# Antibody Fv variants against a DUF4258 domain-containing protein

Target, a DUF4258 domain-containing protein from Bacteria candidate phyla: MSISEREIISLAKERRIKWSSHAVRRMLERGISREEVLSCLLGDEIIERYPDDLPSPSCLVLGYHKDKPLHVVCAIGQGKLWIITVYRPSPERWSDDFRRRRG

Starting Fv, heavy (HC) and light (LC) chains, each numbered sequentially: VH: EVKLQESGGGLVQPGGSMKLSCVASGFSLDVVYLSWVRQSPEKGLEWVAEIKAEFRSYATHYAESVKGKFIISRDDSKSRLYLQMNSLRAEDTGIYYCVLPELGPDGLSYWGQGTSVTVSS VL: DIQLTQSPAFMAASPGEKVTITCSVSSSIDTLSLHWYQQKSETSPKPWIYGASNLASGVPVRFSGSGSGTSYSLTISSMEAEDAATYYCQQRNQYPRTFGGGTKLEIK

Predicted structure:
């Protein structure tokens, strides 16, 4: 069963989030706060799904904080929304709307 | 900064057992999967086994050729990956790599240098 | 199991030639699950192209990847001596994860 945007929003509103150690390290390195990630998750759009992970795929969500884009990789596991990694998408690797990879 | 280092290979007789170890440094393991991949002149690269992370209950998967013989495990508190290899045969000879196949948009994997396993009388 | 068939198994190219290596997949997979690795003698494989078309860090722009479904390719627009290596494709769409048999590319 695929992760839905509605599920992500629901878990984020309920604060049922697991901040992985990997994600926290990346957030510190990249100057990204938990507030920014929450803003992204609450207005998110799933832009990629990663089929490497069964029974439930992880996904890449696009969201915004103060009109700046953020990419969050997340998955649902053990009844929580796991934040796997977070980064600011670069225009070198992503389309102008940050939804598609540049080929 | 990210570093994977395998150990435990060597010469072993057919029917024997061997345990490989891999030490991971420079990153957190809590959401990363870990794999063993082997290489021989006859078969090239061959995926052997994979163990998922905590959020996936450390689920394991094996290549058909090693099911029932090999056991993959991890100890995140020690930043280690293991491969217990039993009932070894000549076709298990090769270089064994510890691999971190990172999920996500960067798609980058990290590979150790490999440890050599020779199964010969 | 998903089988990957690489073609050609061996190839030599002169400097400046365009090189195309193919990876044929036995059933359709998501493009984000198709990866390419470069391996030179006496070294570990290096990630080269991930998700079918995205260059790994440090990979020269003369490399490109394309494809979808069951047919994928790696292209070098203009062969250079440093590109001589063995190239492997891999699928991670499902278990077991599988590799192609490799393409050995040499410089003429």
């Amino acid at each position: 069963m695929s992760i839905s945007e509605r599920e992500i929003i629901s878990l984020a509103k309920e604060r049922r989030i697991k901040w992985s150690s990997h994600a926290v390290r990346r957030m510190l390195e990249r100057g990204i706060s938990r507030e920014e990630v929450l803003s992204c998750l609450l207005g998110d759009e799933i832009i990629e799904r990663y089929p490497d992970d069964l029974p439930s795929p992880s996904c890449l969500v696009l969201g915004y904080h103060k009109d700046k884009p953020l990419h969050v990789v997340c998955a649902i596991g053990q009844g929580k929304l796991w934040i796997i990694t977070v980064y600011r998408p670069s225009p070198e690797r992503w389309s102008d709307d940050f939804r598609r990879r540049r080929g | 900064e990210v570093k994977l280092q395998e150990s435990g290979g060597g010469l072993v007789q057919p029917g024997g057992s061997m345990k490989l170890s891999c030490v991971a440094s420079g990153f957190s393991l809590d959401v990363v999967y870990l794999s063993w991949v082997r290489q021989s002149p006859e078969k090239g690269l061959e995926w052997v086994a994979e163990i998922k992370a905590e959020f996936r209950s450390y689920a394991t998967h094996y290549a058909e050729s090693v099911k029932g013989k090999f056991i993959i495990s991890r100890d995140d508190s020690k930043s280690r990956l293991y491969l217990q290899m039993n009932s070894l045969r000549a076709e298990d000879t090769g270089i064994y790599y510890c691999v971190l196949p990172e999920l996500g948009p960067d798609g980058l994997s990290y590979w150790g240098q490999g440890t050599s396993v020779t199964v010969s009388s | 199991d998903i089988q990957l068939t690489q073609s050609p198994a061996f190839m030599a190219a002169s400097p400046g030639e365009k090189v195309t290596i193919t990876c044929s997949v036995s059933s359709s997979i998501d493009t984000l699950s198709l990866h390419w690795y470069q391996q030179k003698s006496e070294t570990s494989p290096k990630p080269w192209i991930y998700g079918a078309s995205n260059l790994a860090s440090g990979v020269p722009v003369r490399f490109s990847g394309s494809g979808s479904g069951t047919s994928y390719s790696l292209t070098i627009s203009s062969m250079e001596a440093e590109d001589a290596a063995t190239y492997y494709c891999q699928q991670r769409n499902q278990y077991p994860r599988t590799f192609g048999g490799g393409t050995k590319l040499e410089i003429k």

All structures and binding changes here were predicted by computation, not observed in experiments.

## The HC CDR-H1 side

Introducing HC Val31Asp/Tyr33Trp/Glu54Asn sharply decreased predicted affinity relative to the starting design. Val31 had packed against target Ser20, Trp82 and Ile84, Tyr33 had hydrogen-bonded to Asp53, and Glu54 had contacted Gln78 and Trp82. The variant could not be placed reliably. A charge beside the nonpolar Trp82 and Ile84 was one plausible cause.

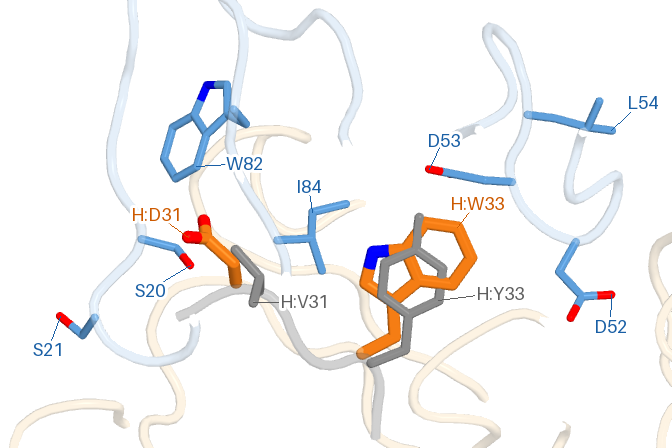
HC Val31Asp and Tyr33Trp overlaid on the earlier pose near target Asp53, Trp82 and Ile84, with old side chains gray, new ones orange and target residues blue. These views use one predicted model apiece and draw its polar contacts as dashes; a bond that most other predictions lack is treated as absent in the text.

The predicted affinity of the HC Ser28Thr variant came out about even with the running best, still the starting design. Threonine kept serine's packing on target Ser21 and His22, though HC Arg56 lost its salt bridge to Asp53. The change was not kept.

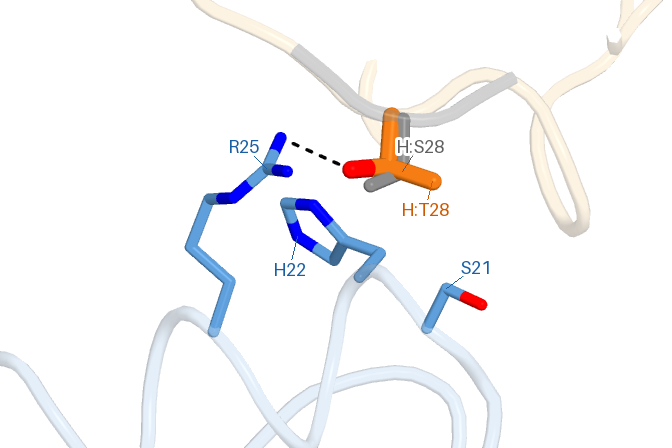
HC Ser28Thr beside target Ser21, His22 and Arg25.

HC Phe27Leu had an essentially neutral influence on modelled binding and was set aside. Phenylalanine had only grazed target Arg25 and leucine made no lasting contact, so there was apparently little to lose.

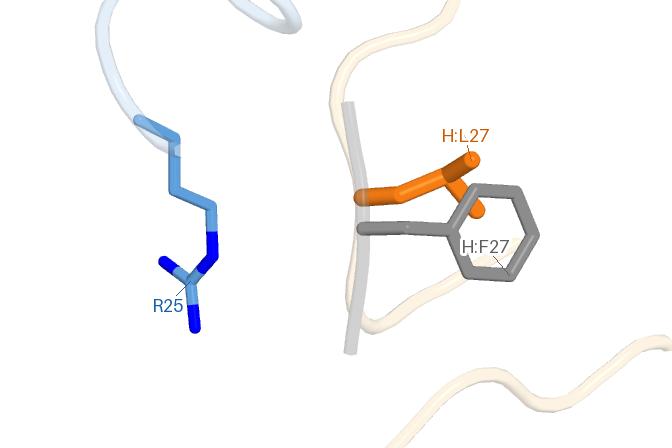
HC Phe27Leu near target Arg25.

## CDR-H2 and the other contact loops

With HC Asp106Trp and LC Tyr50Asp/Arg97His, the predicted hold on the target loosened greatly, leaving no dependable pose. Asp106 had made no stable contact, but LC Tyr50 had hydrogen-bonded to target Arg93, and LC Arg97 to the backbone of Asp52. Disrupting these bonds or adding a bulky ring to CDR-H3 could have been responsible.

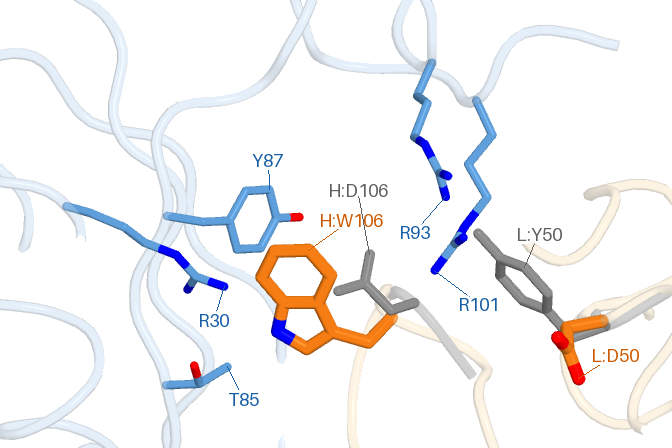
HC Asp106Trp and LC Tyr50Asp near target Tyr87, Arg93 and Arg101.

Introduced into the running best, HC Lys52Tyr/Glu54Met/Phe55Val produced a large predicted loss in binding. Lys52 had formed a salt bridge with target Asp53 and a hydrogen bond to the Leu54 backbone, while Phe55 had rested on Ala75 and Trp82. The new pose was uncertain, but tyrosine lacks lysine's charge and valine would cover less nonpolar surface.

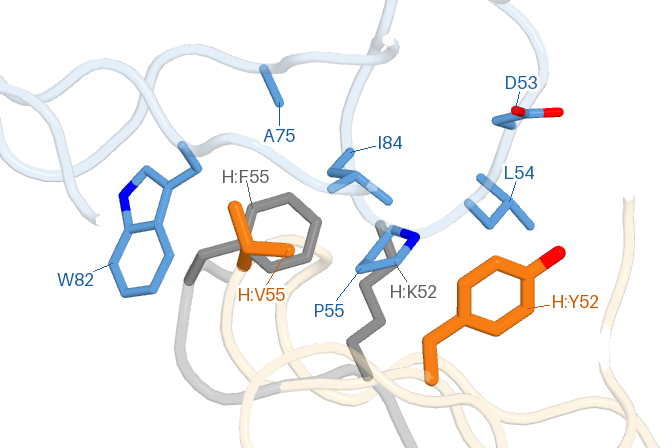
HC Phe55Val and Lys52Tyr near target Asp53, Leu54, Ala75 and Trp82.

Introducing HC Glu54Gln/Phe55Trp and LC Asn54Tyr strongly decreased computed affinity, and no convincing complex emerged. The HC pair had lain against target Trp82, and LC Asn54 against Arg101. Either enlarged side chain might have crowded its site. The starting design remained the running best.

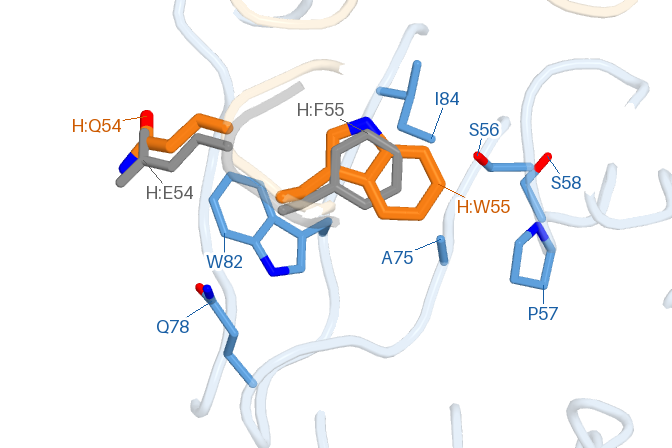
HC Phe55Trp and Glu54Gln near target Ala75, Gln78 and Trp82.

The predicted affinity of the HC Asp30Tyr/Gly104Ser plus LC Arg97Lys variant came out far behind, without a trustworthy pose. HC Asp30 had hydrogen-bonded to both the side chain and backbone of target Ser21, an arrangement tyrosine would struggle to copy. Gly104 had brushed target Tyr50 and Val73, and LC Arg97 had bonded to Asp52, so the cause remained ambiguous.

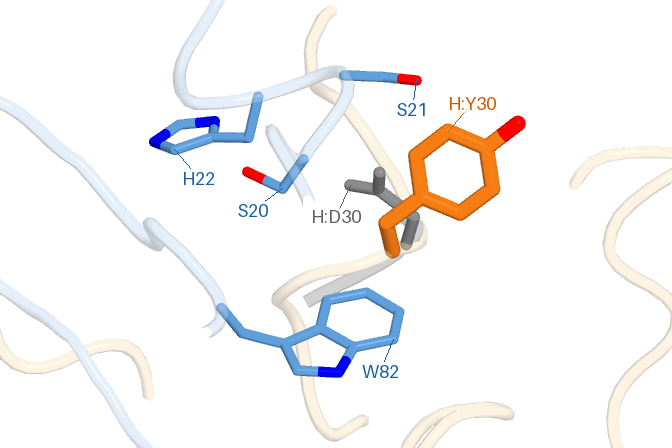
HC Asp30Tyr overlaid on the earlier pose beside target Ser20, Ser21 and His22.

## Around target His22, Tyr50 and Trp82

HC Ser28Thr/Gly107Gln/Leu108Thr favored binding in the model and became the running best. Thr28 retained the packing on target Ser21 and His22, Gln107 gained a glancing contact with His22, and position 108 stayed off the target. Since Ser28Thr alone had been neutral, the CDR-H3 changes probably contributed, though the contacts explained little.

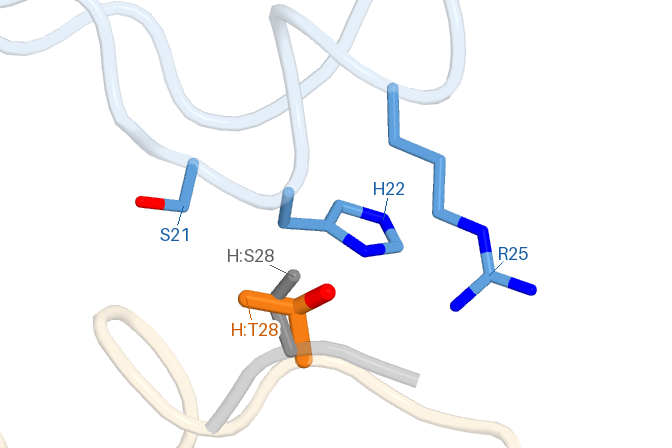
HC Ser28Thr next to target Ser21, His22 and Arg25.

With HC Glu54Gln and LC Leu32Ala/Tyr50Phe, the predicted hold was about unchanged, and the variant was dropped. Gln54 only skimmed target Gln78, giving up the backbone hydrogen bond and the Trp82 packing. LC Ala32 still met target Tyr50, while LC Phe50, lacking a hydroxyl, lost the bond to Arg93. New backbone bonds from HC Tyr33 and Arg56 to target Ser56 and Pro57 may have compensated.

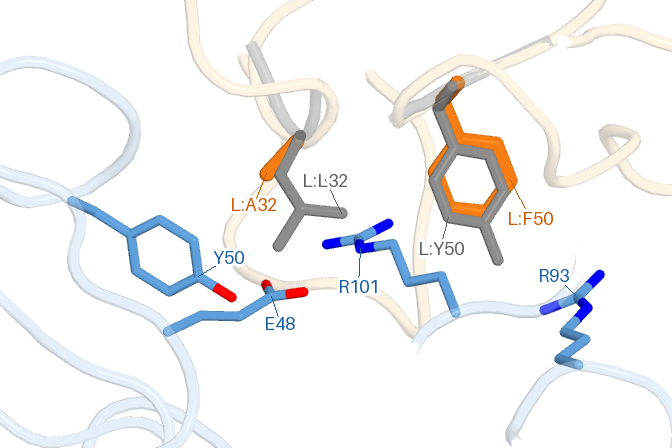
LC Leu32Ala and Tyr50Phe near target Tyr50 and Arg93, with the old binder overlaid on the new pose.

Introduced into the running best, HC Thr28Ser/Val31Ser and LC Ser33Gly produced a predicted loss in binding and were discarded. Val31 had packed on target Ser20, His22, Trp82 and Ile84, whereas serine reached only Ile84. Ser28 lost His22, and the light touch of LC position 33 moved from Pro51 to Leu54. The pose shifted, perhaps because CDR-H1 was less well seated.

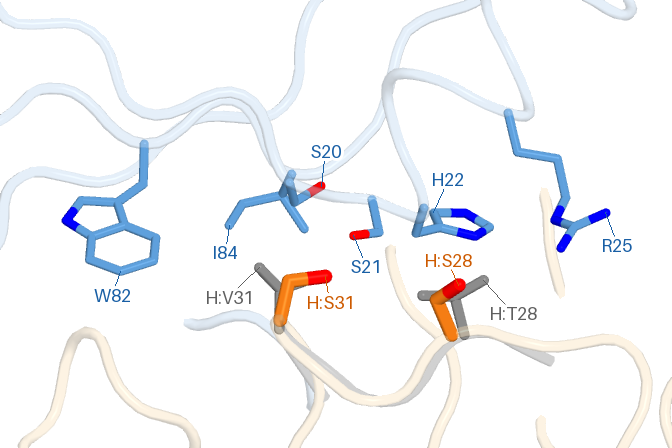
HC Val31Ser and Thr28Ser near target Ser20, His22, Trp82 and Ile84.

Introducing HC Tyr33Lys/Phe55Arg and LC Tyr50Leu greatly decreased predicted affinity and left the pose unresolved. The three rings had contacted target Asp53, the Ala75/Trp82 patch and Arg93, respectively. Lysine might in principle pair with Asp53, but arginine seemed a poor match for the nonpolar patch.

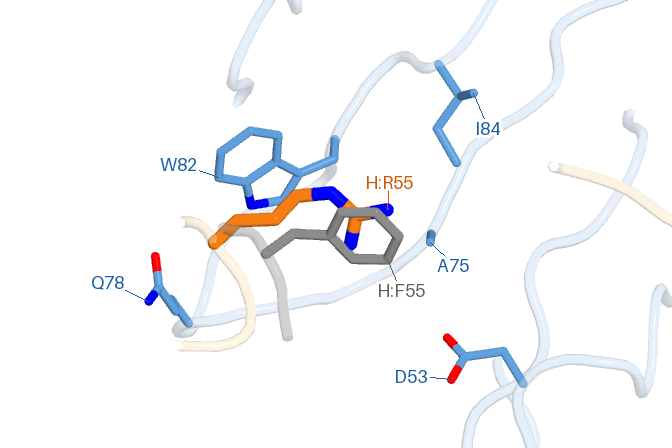
HC Phe55Arg overlaid on the earlier pose near target Ala75, Trp82 and Ile84.

## The CDR-H3 tip and CDR-H1

The predicted affinity of the HC Pro105Gly variant came out ahead, making it the running best. Proline had packed on target Tyr50, Leu60, Tyr87 and Trp94, whereas glycine made backbone hydrogen bonds to Tyr50 and Arg101. HC Asp106 gained a hydrogen bond to Trp94 and a salt bridge to Arg101, and the LC Leu55 backbone bonded to Arg93. A more flexible loop may have allowed these polar contacts.

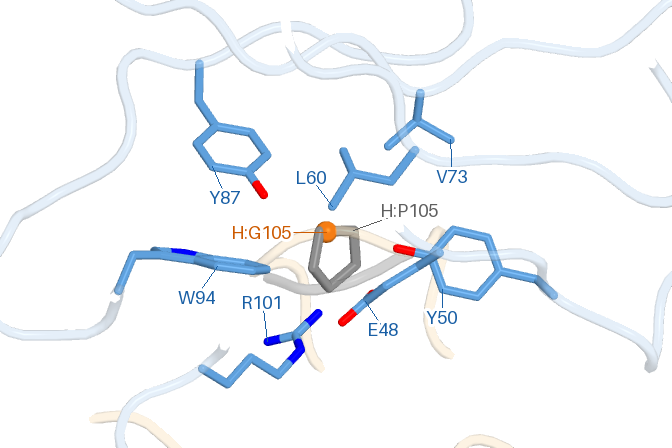
HC Pro105Gly among target Tyr50, Leu60, Tyr87, Trp94 and Arg101.

HC Val31Ser/Gly105Pro/Ser109Thr disfavored modelled binding and was not kept. Ser31 again touched only target Ile84. Proline regained its packing, but HC Asp106 traded its bonds with Trp94 and Arg101 for a salt bridge to Arg93. Position 109 made no persistent contact either way, leaving positions 31 and 105 as the likelier causes.

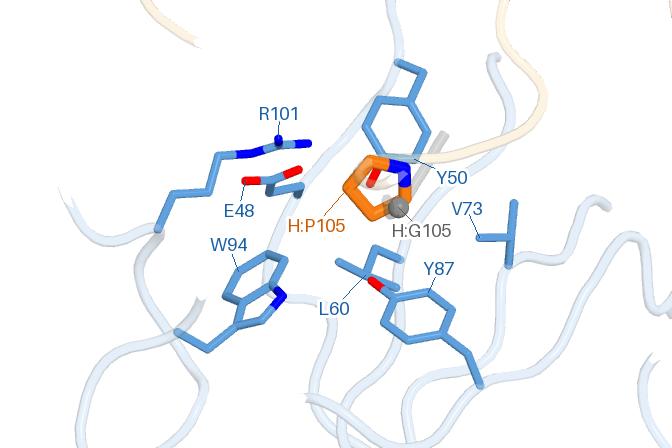
HC Gly105Pro facing target Tyr50, Leu60, Tyr87, Trp94 and Arg101.

With HC Val31Ser alone, the predicted hold loosened drastically, and no reliable pose remained. This isolated position 31: small, polar serine presumably could not replace valine's packing on target Ser20, His22, Trp82 and Ile84. That reading also fitted the earlier losses with serine or aspartate here.

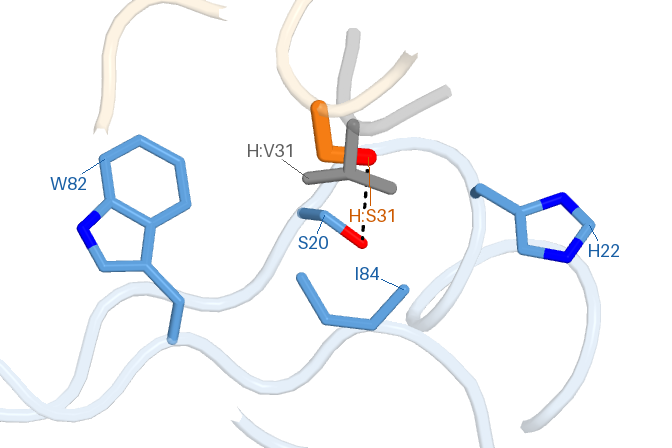
HC Val31Ser beside target Ser20, His22, Trp82 and Ile84.

Introduced into the running best, HC Pro101His/Gly105Pro and LC Ser33Gly produced a predicted gain in binding and were carried forward. Pro105 packed on target Tyr50 and Tyr87 and kept the backbone bond to Arg101. HC Asp106 paired with Arg93 and LC Leu32 gained Pro51, although HC Val31 lost Trp82. His101 stayed off the target and LC Gly33, like serine, only grazed Pro51, so any effect of theirs was probably indirect. No single change could be credited.

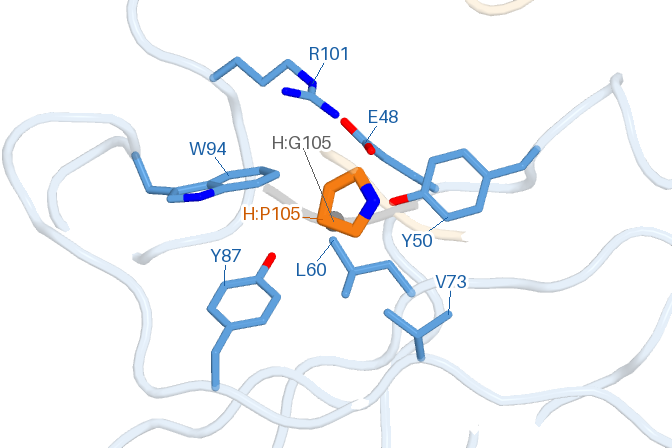
HC Gly105Pro near target Tyr50, Tyr87 and Arg101.

Introducing HC Tyr33Phe increased predicted affinity and gave a new running best. The ring still packed on target Asp53 but lost its hydrogen bond. That bond was evidently dispensable, perhaps because HC Lys52 and Arg56 already paired with the carboxylate; the contacts did not explain the gain itself.

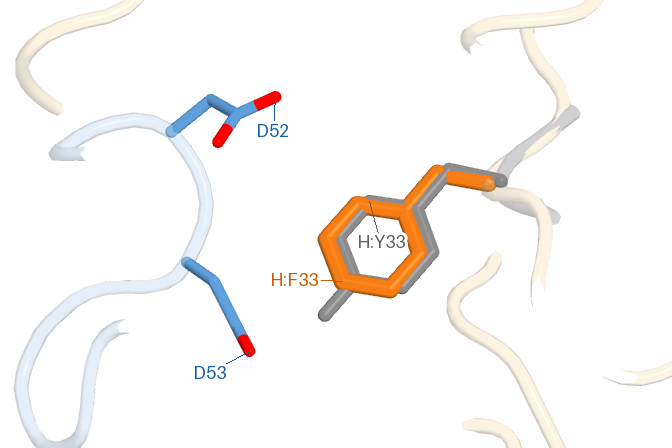
HC Tyr33Phe beside target Asp52 and Asp53.

## The whole interface

The best design carried HC Ser28Thr/Tyr33Phe/Pro101His/Gly107Gln/Leu108Thr and LC Ser33Gly. It was predicted to bind far better than the start, with a confidently modelled interface.

Final sequence: VH: EVKLQESGGGLVQPGGSMKLSCVASGFTLDVVFLSWVRQSPEKGLEWVAEIKAEFRSYATHYAESVKGKFIISRDDSKSRLYLQMNSLRAEDTGIYYCVLHELGPDQTSYWGQGTSVTVSS VL: DIQLTQSPAFMAASPGEKVTITCSVSSSIDTLGLHWYQQKSETSPKPWIYGASNLASGVPVRFSGSGSGTSYSLTISSMEAEDAATYYCQQRNQYPRTFGGGTKLEIK

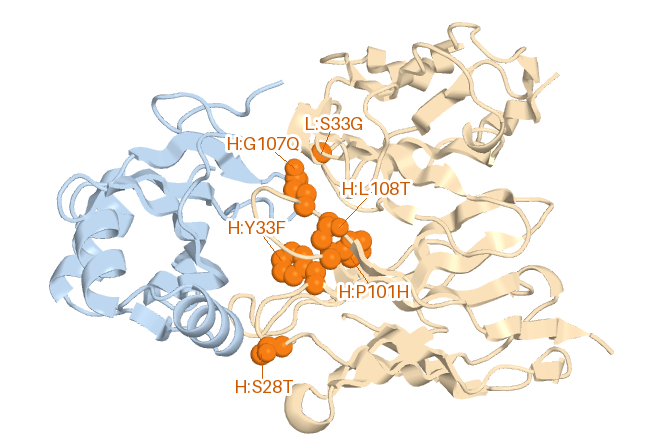
The final complex, with the target pale blue, the binder pale orange and side chains that differ from the start as orange spheres.

The predictions favored a compact nonpolar side chain at HC 31, with valine packing on target Ser20, His22 and Ile84. Around it, HC Asp30 bonded to the backbone of target Ser21 and His22, and HC Phe55 covered Ala75, Trp82 and Ile84. The target's acidic loop was met by positive charges, HC Lys52 and Arg56 at Asp53 and LC Arg92 and Arg97 at Asp52, with phenylalanine preferred to tyrosine at HC 33. Near target Tyr50, Tyr87 and Arg101, either proline or glycine could serve at HC 105, depending on the other changes, while HC Asp106 paired with a target arginine.

The clearest thing to avoid was serine at HC 31. Variants replacing HC Asp30, Lys52 or Phe55, or LC Arg97, were also predicted to bind far worse, but each carried several changes, so the case for keeping those residues was less direct.